# Reading the interface between a nanobody and NrdH

The target is NrdH, a small glutaredoxin-like redox protein. The site considered here is made of several loops and neighbouring helices, and it mixes nonpolar surface with polar and charged groups.

Target sequence: MSNITVWTTPNCNQCKQTIRFFEKDGISPRINDLSAPENLDKLREIKAAGHHQAPYVETPTDAWSGLRPDRIVQAVSQERQATPSPSLQSPTHTRDMST

The binder is a nanobody of 126 residues, with three variable loops (CDR1, CDR2 and CDR3) on a supporting framework.

Starting binder sequence: EVQLVESGGGLVQPGGSLRLSCAASGRTSSIYAMAWYRQAPGKGRELVAGIESDGNTYYADSVKGRFTISRDNAKNTLYLQMNSLRPEDTAVYYCVAFLFRYDSSTGEVYLTDPYWGQGTLVTVSS

The two are predicted to dock like this:
């Protein structure tokens, strides 16, 4: 699981496309449903922060609403810097392994 | 433009049962979830139970095993069956409907405020 969360609604094509873009680049975001009644407080927070469209996407460095391919590209790049290839090279500093 | 009308509240003894109803009218085809909230005197509103259009349900821990939420889609009516009632269940119960607005030309989904009913009072007292 990445550090990226996609907050979705039912019948949301832009949500599906956002998730598809992440998944094409090997990122599996956490997917939470804003239609779930237990998420009403989150919905109110998102709206209070000035976001009025689905999806709402949170990353370690950014948050946006709607379909934003530019933001997705940036978030994928930052995830790849923090979480290298599937072989998982981080934290593979050789100093510790030489002992 | 959704109207919600609750009914079924009243005075009941501890251990008793009540069934709350909420009739939805207006543009109800866009409702993706409905819920019951309650507000006890001097407290904030709290989620009691919810049901999504796909049938998934949620219950607060304090009511699990005692309350059952259900929805009759043909009648656009939400129900809350409340069994084994306790004095701490005394509250105004609100029906809530959750909708989103869709723009088919742009593919955008807008987050909207939920619709609330007027509330129905449930008093559990001996």

Numbering runs sequentially along each chain and follows no antibody convention. At the start, CDR3 reaches target residues Thr9 to Cys12, Leu34, Ser35, the helix bearing Leu40, Leu43 and Lys47, and the loop from His52 to Ala54. CDR2 and part of the framework gather around target Pro37 and Glu38. All structures and effects on binding described here are computed, not measured. Each trial edits the template, meaning the best design so far.

## CDR3 around the target's first loop

Trial 1 changes binder glycine 107, which only grazes target Gln14, to phenylalanine. The variant is predicted to keep its affinity, and the template is unchanged. The ring merely brushes target Asn13 and Gln14, so it probably buries too little surface to matter.

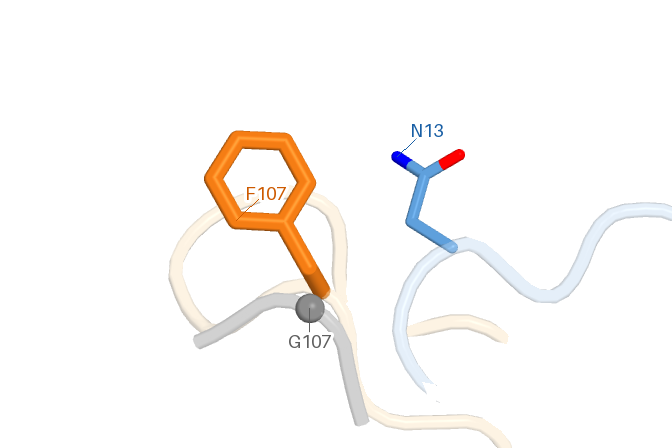
Glycine 107 to phenylalanine, with the old side chain in gray, the new one in orange and target Asn13 in blue. Throughout, dashed lines are the polar contacts of just the one model drawn; some don't hold up in repeat predictions, and the text doesn't count them.

Trial 2 changes binder threonine 106, also in glancing contact with target Gln14, to lysine. The prediction flags little effect on affinity, so the template stays. Lysine makes the same faint contact, suggesting that its charge finds no partner here.

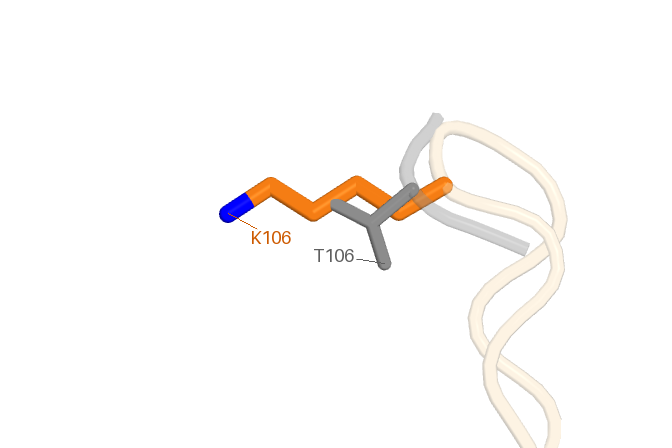
Threonine 106 to lysine, with no target residue near enough to be drawn.

Trial 3 changes binder valine 109 to tyrosine. The valine nestles against target Thr9, Cys12 and Ala54, and its backbone hydrogen-bonds to that of Ala54. Given this edit, predicted binding drops sharply, and valine stays. The variant cannot be placed reliably on the target. A large ring probably does not fit where the compact valine sits, and may pull the backbones apart.

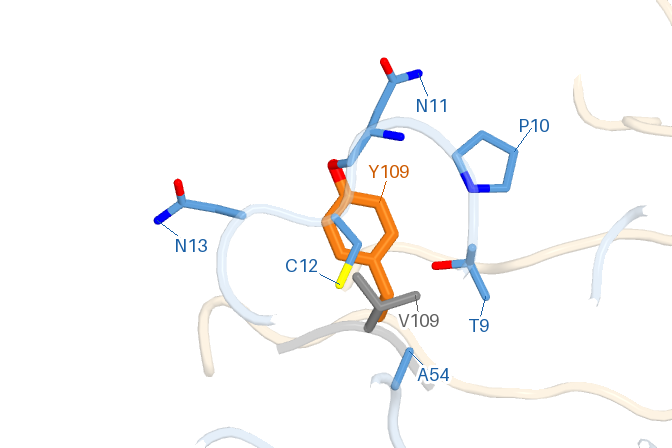
Valine 109 to tyrosine, with target Thr9 through Asn13 and Ala54.

Trial 4 changes binder tyrosine 102 to phenylalanine and proline 114 to alanine. The tyrosine hydrogen-bonds to the backbone of target Pro10 and touches Asn11, while the proline rests on target Leu40. With these edits the binder's computed affinity falls, and neither is kept. The modelled placement is uncertain. Phenylalanine lacks the hydrogen-bonding hydroxyl and alanine lacks proline's rigid ring, so either edit could be responsible.

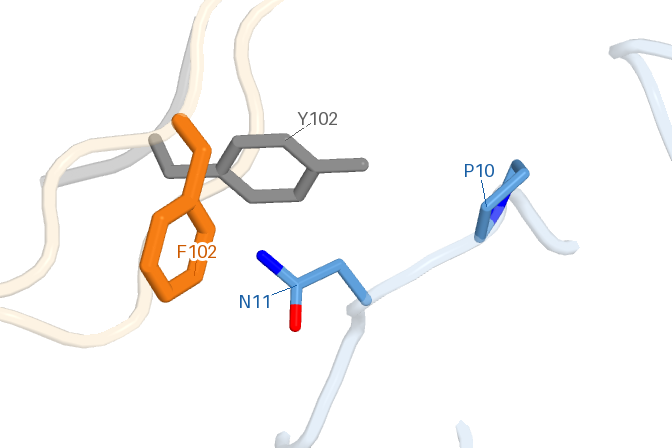
Tyrosine 102 to phenylalanine, beside target Pro10 and Asn11.

## CDR2 beside target Glu38

Trial 5 changes binder tyrosine 58, which lies against target Glu38, to histidine. Following this edit, the target is expected to be bound better than by the template, and the variant takes over that role. His58 still lies against Glu38, while binder Glu52 now comes close to the same acid, normally an unfavorable pairing. A smaller ring that can take a positive charge may suit this acidic patch, but the contacts do not settle the reason.

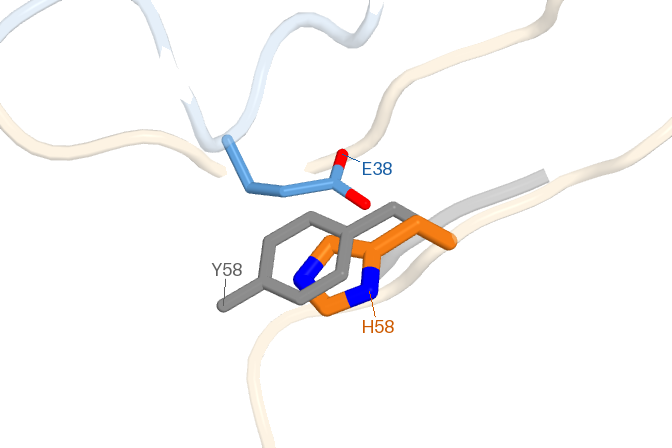
Tyrosine 58 to histidine, beside target Glu38.

## CDR3 along the target helix and the following loop

Trial 6 changes binder leucine 111 to serine and proline 114 to leucine. Leu111 sits among target Leu34, Leu43, Lys47, His52, Gln53 and Ala54, with backbone hydrogen bonds to Lys47 and His52. Pro114 touches target Leu40. The variant is predicted to lose much affinity and is set aside. No dependable arrangement of the complex emerges. Small, polar serine would plausibly leave the leucine's pocket unfilled, though the two edits cannot be separated here.

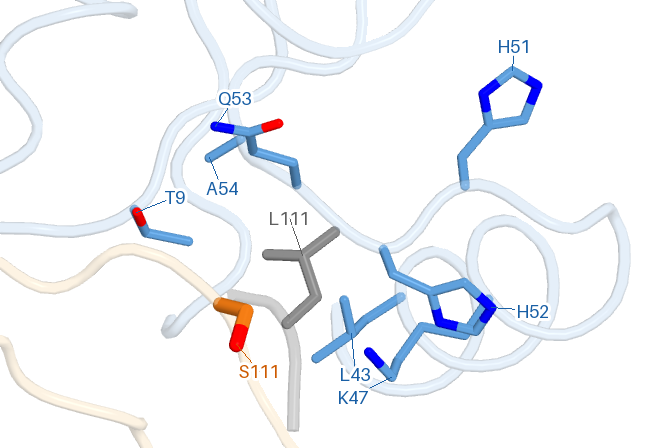
Leucine 111 to serine, with target Thr9, Leu43, Lys47 and His51 through Ala54.

Trial 7 changes binder threonine 112, which only skims target Leu43 and Lys47, to glycine. The prediction flags a large loss of affinity, so threonine remains. The variant's position on the target is unresolved. Such light contacts hardly explain the loss; glycine may instead loosen the backbone that positions binder Leu111 and Asp113.

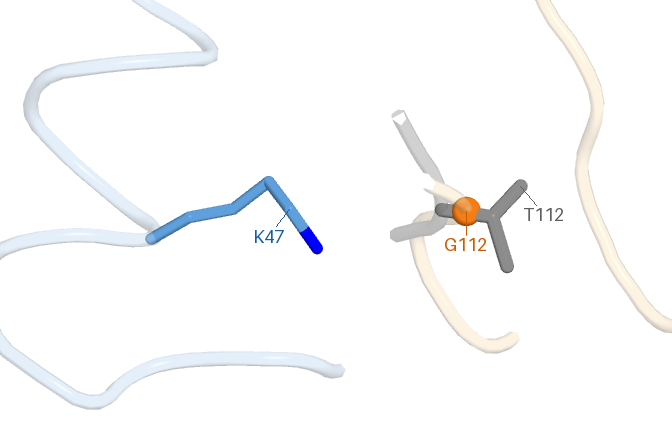
Threonine 112 to glycine, near target Lys47.

Trial 8 changes binder tyrosine 110, which leans on target Gln53, to glutamine. Given this edit, modelled binding drops, and the template stands. Glutamine barely reaches target His52 and Gln53, although binder Glu108 now settles against Gln53. The flat ring probably offers a broader packing surface than a flexible amide can.

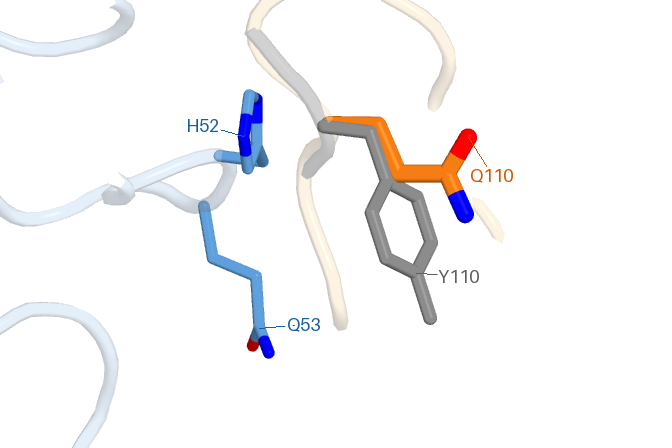
Tyrosine 110 to glutamine, with target His52 and Gln53.

Trial 9 changes binder proline 114, the neighbour of target Leu40, to glutamine. Through this single edit the predicted affinity falls steeply, so proline is retained. Glutamine only grazes target Leu40, Leu43, Arg44 and Lys47. Among other shifts, binder Phe100 gains contact with target Pro10, binder Ala33 leaves target Pro37, and binder Leu111 loses its backbone hydrogen bond to target Lys47. These scattered changes suggest that proline helps set the loop's shape.

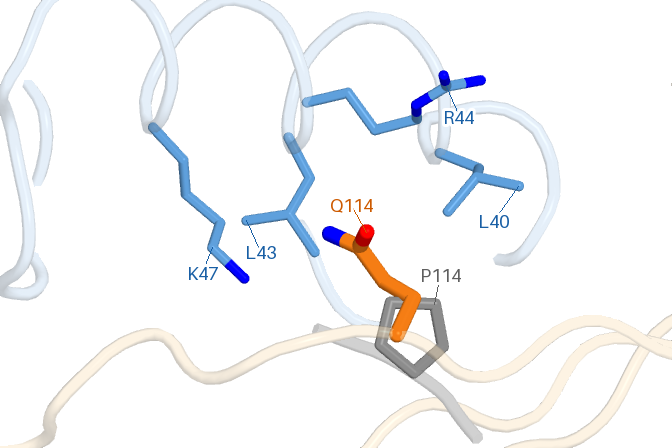
Proline 114 to glutamine, with target Leu40, Leu43, Arg44 and Lys47.

Trial 10 changes binder aspartate 113, which forms a salt bridge with target Lys47, to glutamate. The target is then expected to be bound far worse than by the template, which stays. The complex cannot be modelled with confidence. Since the charge is preserved, the likely problem is geometry: glutamate carries it one carbon farther out.

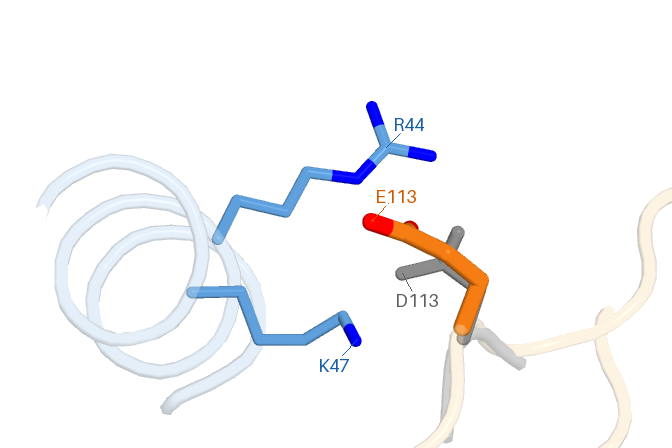
Aspartate 113 to glutamate, with target Arg44 and Lys47.

## CDR1 and CDR2 against the target's loops

Trial 11 changes binder tyrosine 32 to asparagine and glutamate 52 to aspartate. The tyrosine touches target Pro10, and the glutamate lies near two like charges, target Asp33 and Glu38. The variant gains predicted affinity and becomes the template. Asn32 still touches Pro10, while Asp52 has no consistent target contact. The shorter acid may ease charge repulsion, but this trial cannot credit either edit alone.

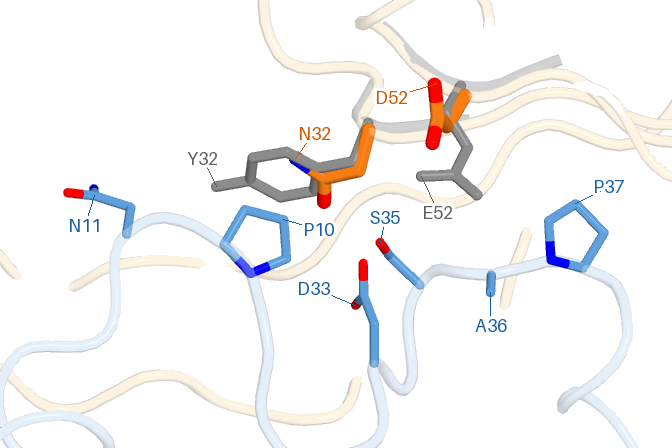
Tyrosine 32 to asparagine and glutamate 52 to aspartate, with target Pro10, Asn11, Asp33 and Ser35 through Pro37.

## The flanks of CDR3

Trial 12 changes binder aspartate 113, still paired with target Lys47, to proline. The prediction flags a loss of affinity, and aspartate stays. Proline scarcely touches the lysine and has no charge to offer it. Together with trial 10, this suggests that both charge and reach matter here.

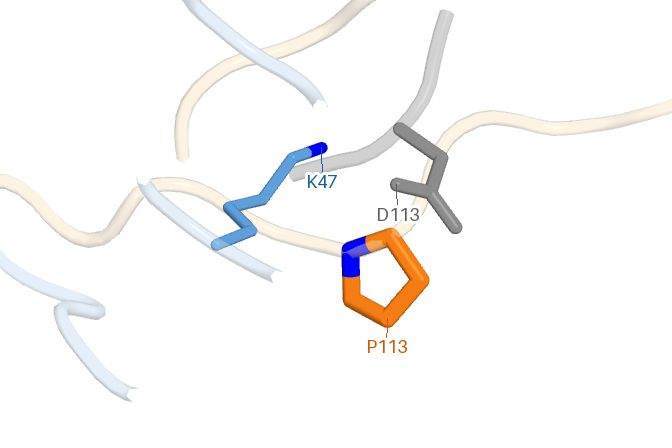
Aspartate 113 to proline, beside target Lys47.

Trial 13 changes binder phenylalanine 100 to tyrosine and proline 114 to asparagine. Phe100 lies against target Thr9, Leu34, Ser35 and Leu43, and Pro114 against target Leu40. Given both edits, computed binding drops sharply, and neither is carried forward. Tyr100 hydrogen-bonds to the backbone of target Leu34 and Asn114 to target Lys47, but binder Asp113 loses its salt bridge. The new bonds apparently fail to repay what is disturbed, although each edit's share is unknown.

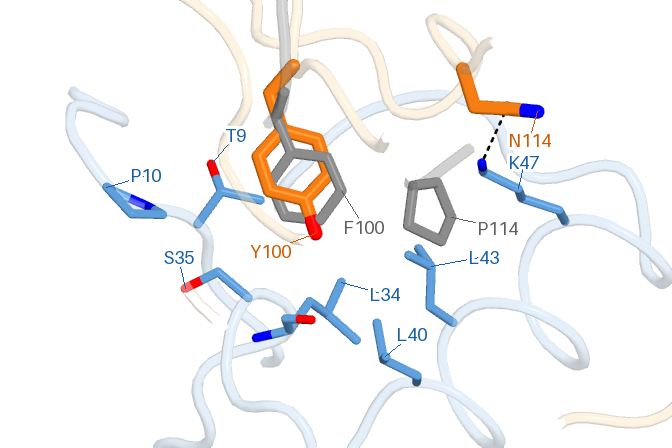
Phenylalanine 100 to tyrosine and proline 114 to asparagine, with target residues including Leu34, Leu40, Leu43 and Lys47.

## CDR3 between target Gln14 and Gln53

Trial 14 changes binder glutamate 108, which now only brushes target Gln14 and Gln53, to aspartate. Through this edit the predicted affinity rises, and the variant becomes the template. Asp108 forms a hydrogen bond to Gln14. The shorter, less flexible side chain probably holds its carboxylate where the target's amide can meet it.

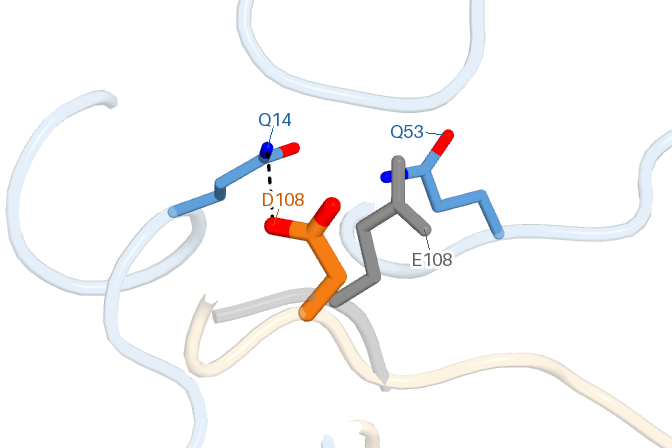
Glutamate 108 to aspartate, with target Gln14 and Gln53.

## CDR1 and CDR3 near target Leu34 and Ser35

Trial 15 changes binder asparagine 32, now in faint contact with target Ser35, back to tyrosine. Following this edit, the target is expected to be bound worse than by the template, so asparagine stays. Tyrosine makes fuller contact with Ser35, so the contacts do not explain the loss. The reversal supports Asn32 on its own in this template, while the separate value of Asp52 remains untested.

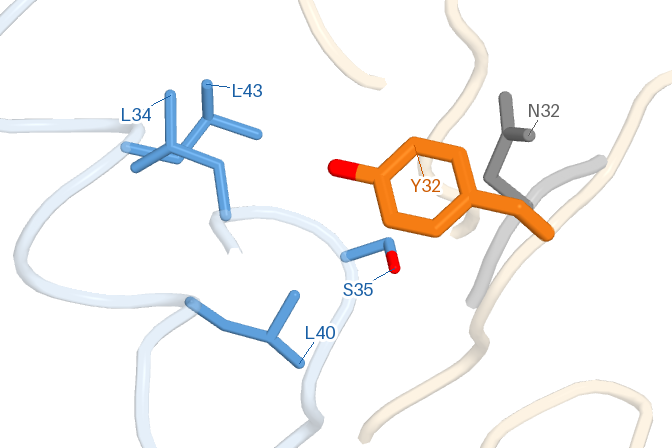
Asparagine 32 to tyrosine, with target Leu34, Ser35, Leu40 and Leu43.

Trial 16 changes binder leucine 111 to glutamine. The leucine is surrounded by target Leu34, Leu43, Lys47, His52 and Gln53 and retains its backbone hydrogen bonds. The variant loses a great deal of predicted affinity and is not kept. It has no trustworthy placement on the target. Glutamine is roughly leucine's size but polar, so this pocket probably needs nonpolar bulk, in agreement with trial 6.

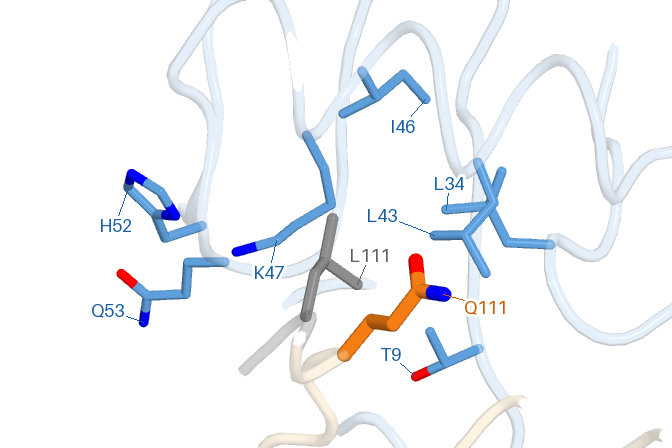
Leucine 111 to glutamine, laid onto the template's pose, with target residues including Leu34, Leu43, Lys47 and His52.

## The whole interface

The best design comes from trial 14 and is predicted to bind far better than the start, with a confidently modelled interface. It carries tyrosine 32 to asparagine, glutamate 52 to aspartate, tyrosine 58 to histidine and glutamate 108 to aspartate.

Final binder sequence: EVQLVESGGGLVQPGGSLRLSCAASGRTSSINAMAWYRQAPGKGRELVAGIDSDGNTHYADSVKGRFTISRDNAKNTLYLQMNSLRPEDTAVYYCVAFLFRYDSSTGDVYLTDPYWGQGTLVTVSS

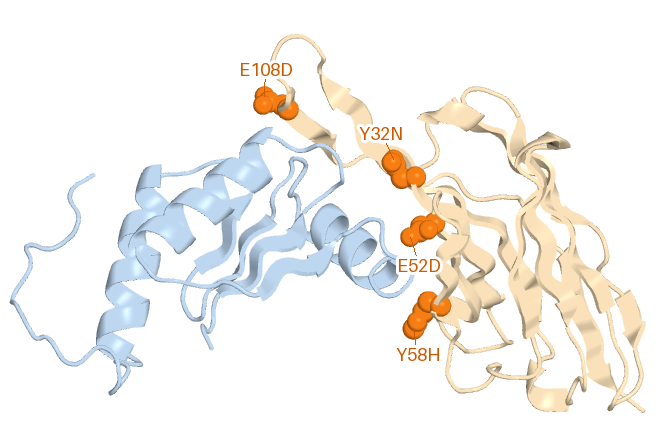
The final complex, with the target in pale blue, the binder in pale orange and side chains that differ from the start as orange spheres.

The predictions favor a binder anchored by CDR3. It needs compact, nonpolar Val109 against target Thr9, Cys12 and Ala54, aromatic Tyr110 against target Gln53, hydrophobic Leu111 by target Leu34 and Leu43, and the short acid Asp113 facing target Lys47. Binder Thr112 and Pro114 are worth keeping, probably for loop shape. Binder Phe100 and Tyr102 cover the region around target Pro10, though neither is tested alone.

Around this core, the predictions favor smaller polar residues on the binder: Asn32, His58 beside target Glu38, Asp108 bonded to target Gln14, and possibly Asp52, which ends up against target Pro37. The edits tried at binder positions 106 and 107 bring no predicted gain. What to avoid in the binder is a bulky ring at 109, a polar side chain at 111, glycine at 112, and edits that disturb the salt bridge from 113, even when they offer new hydrogen bonds.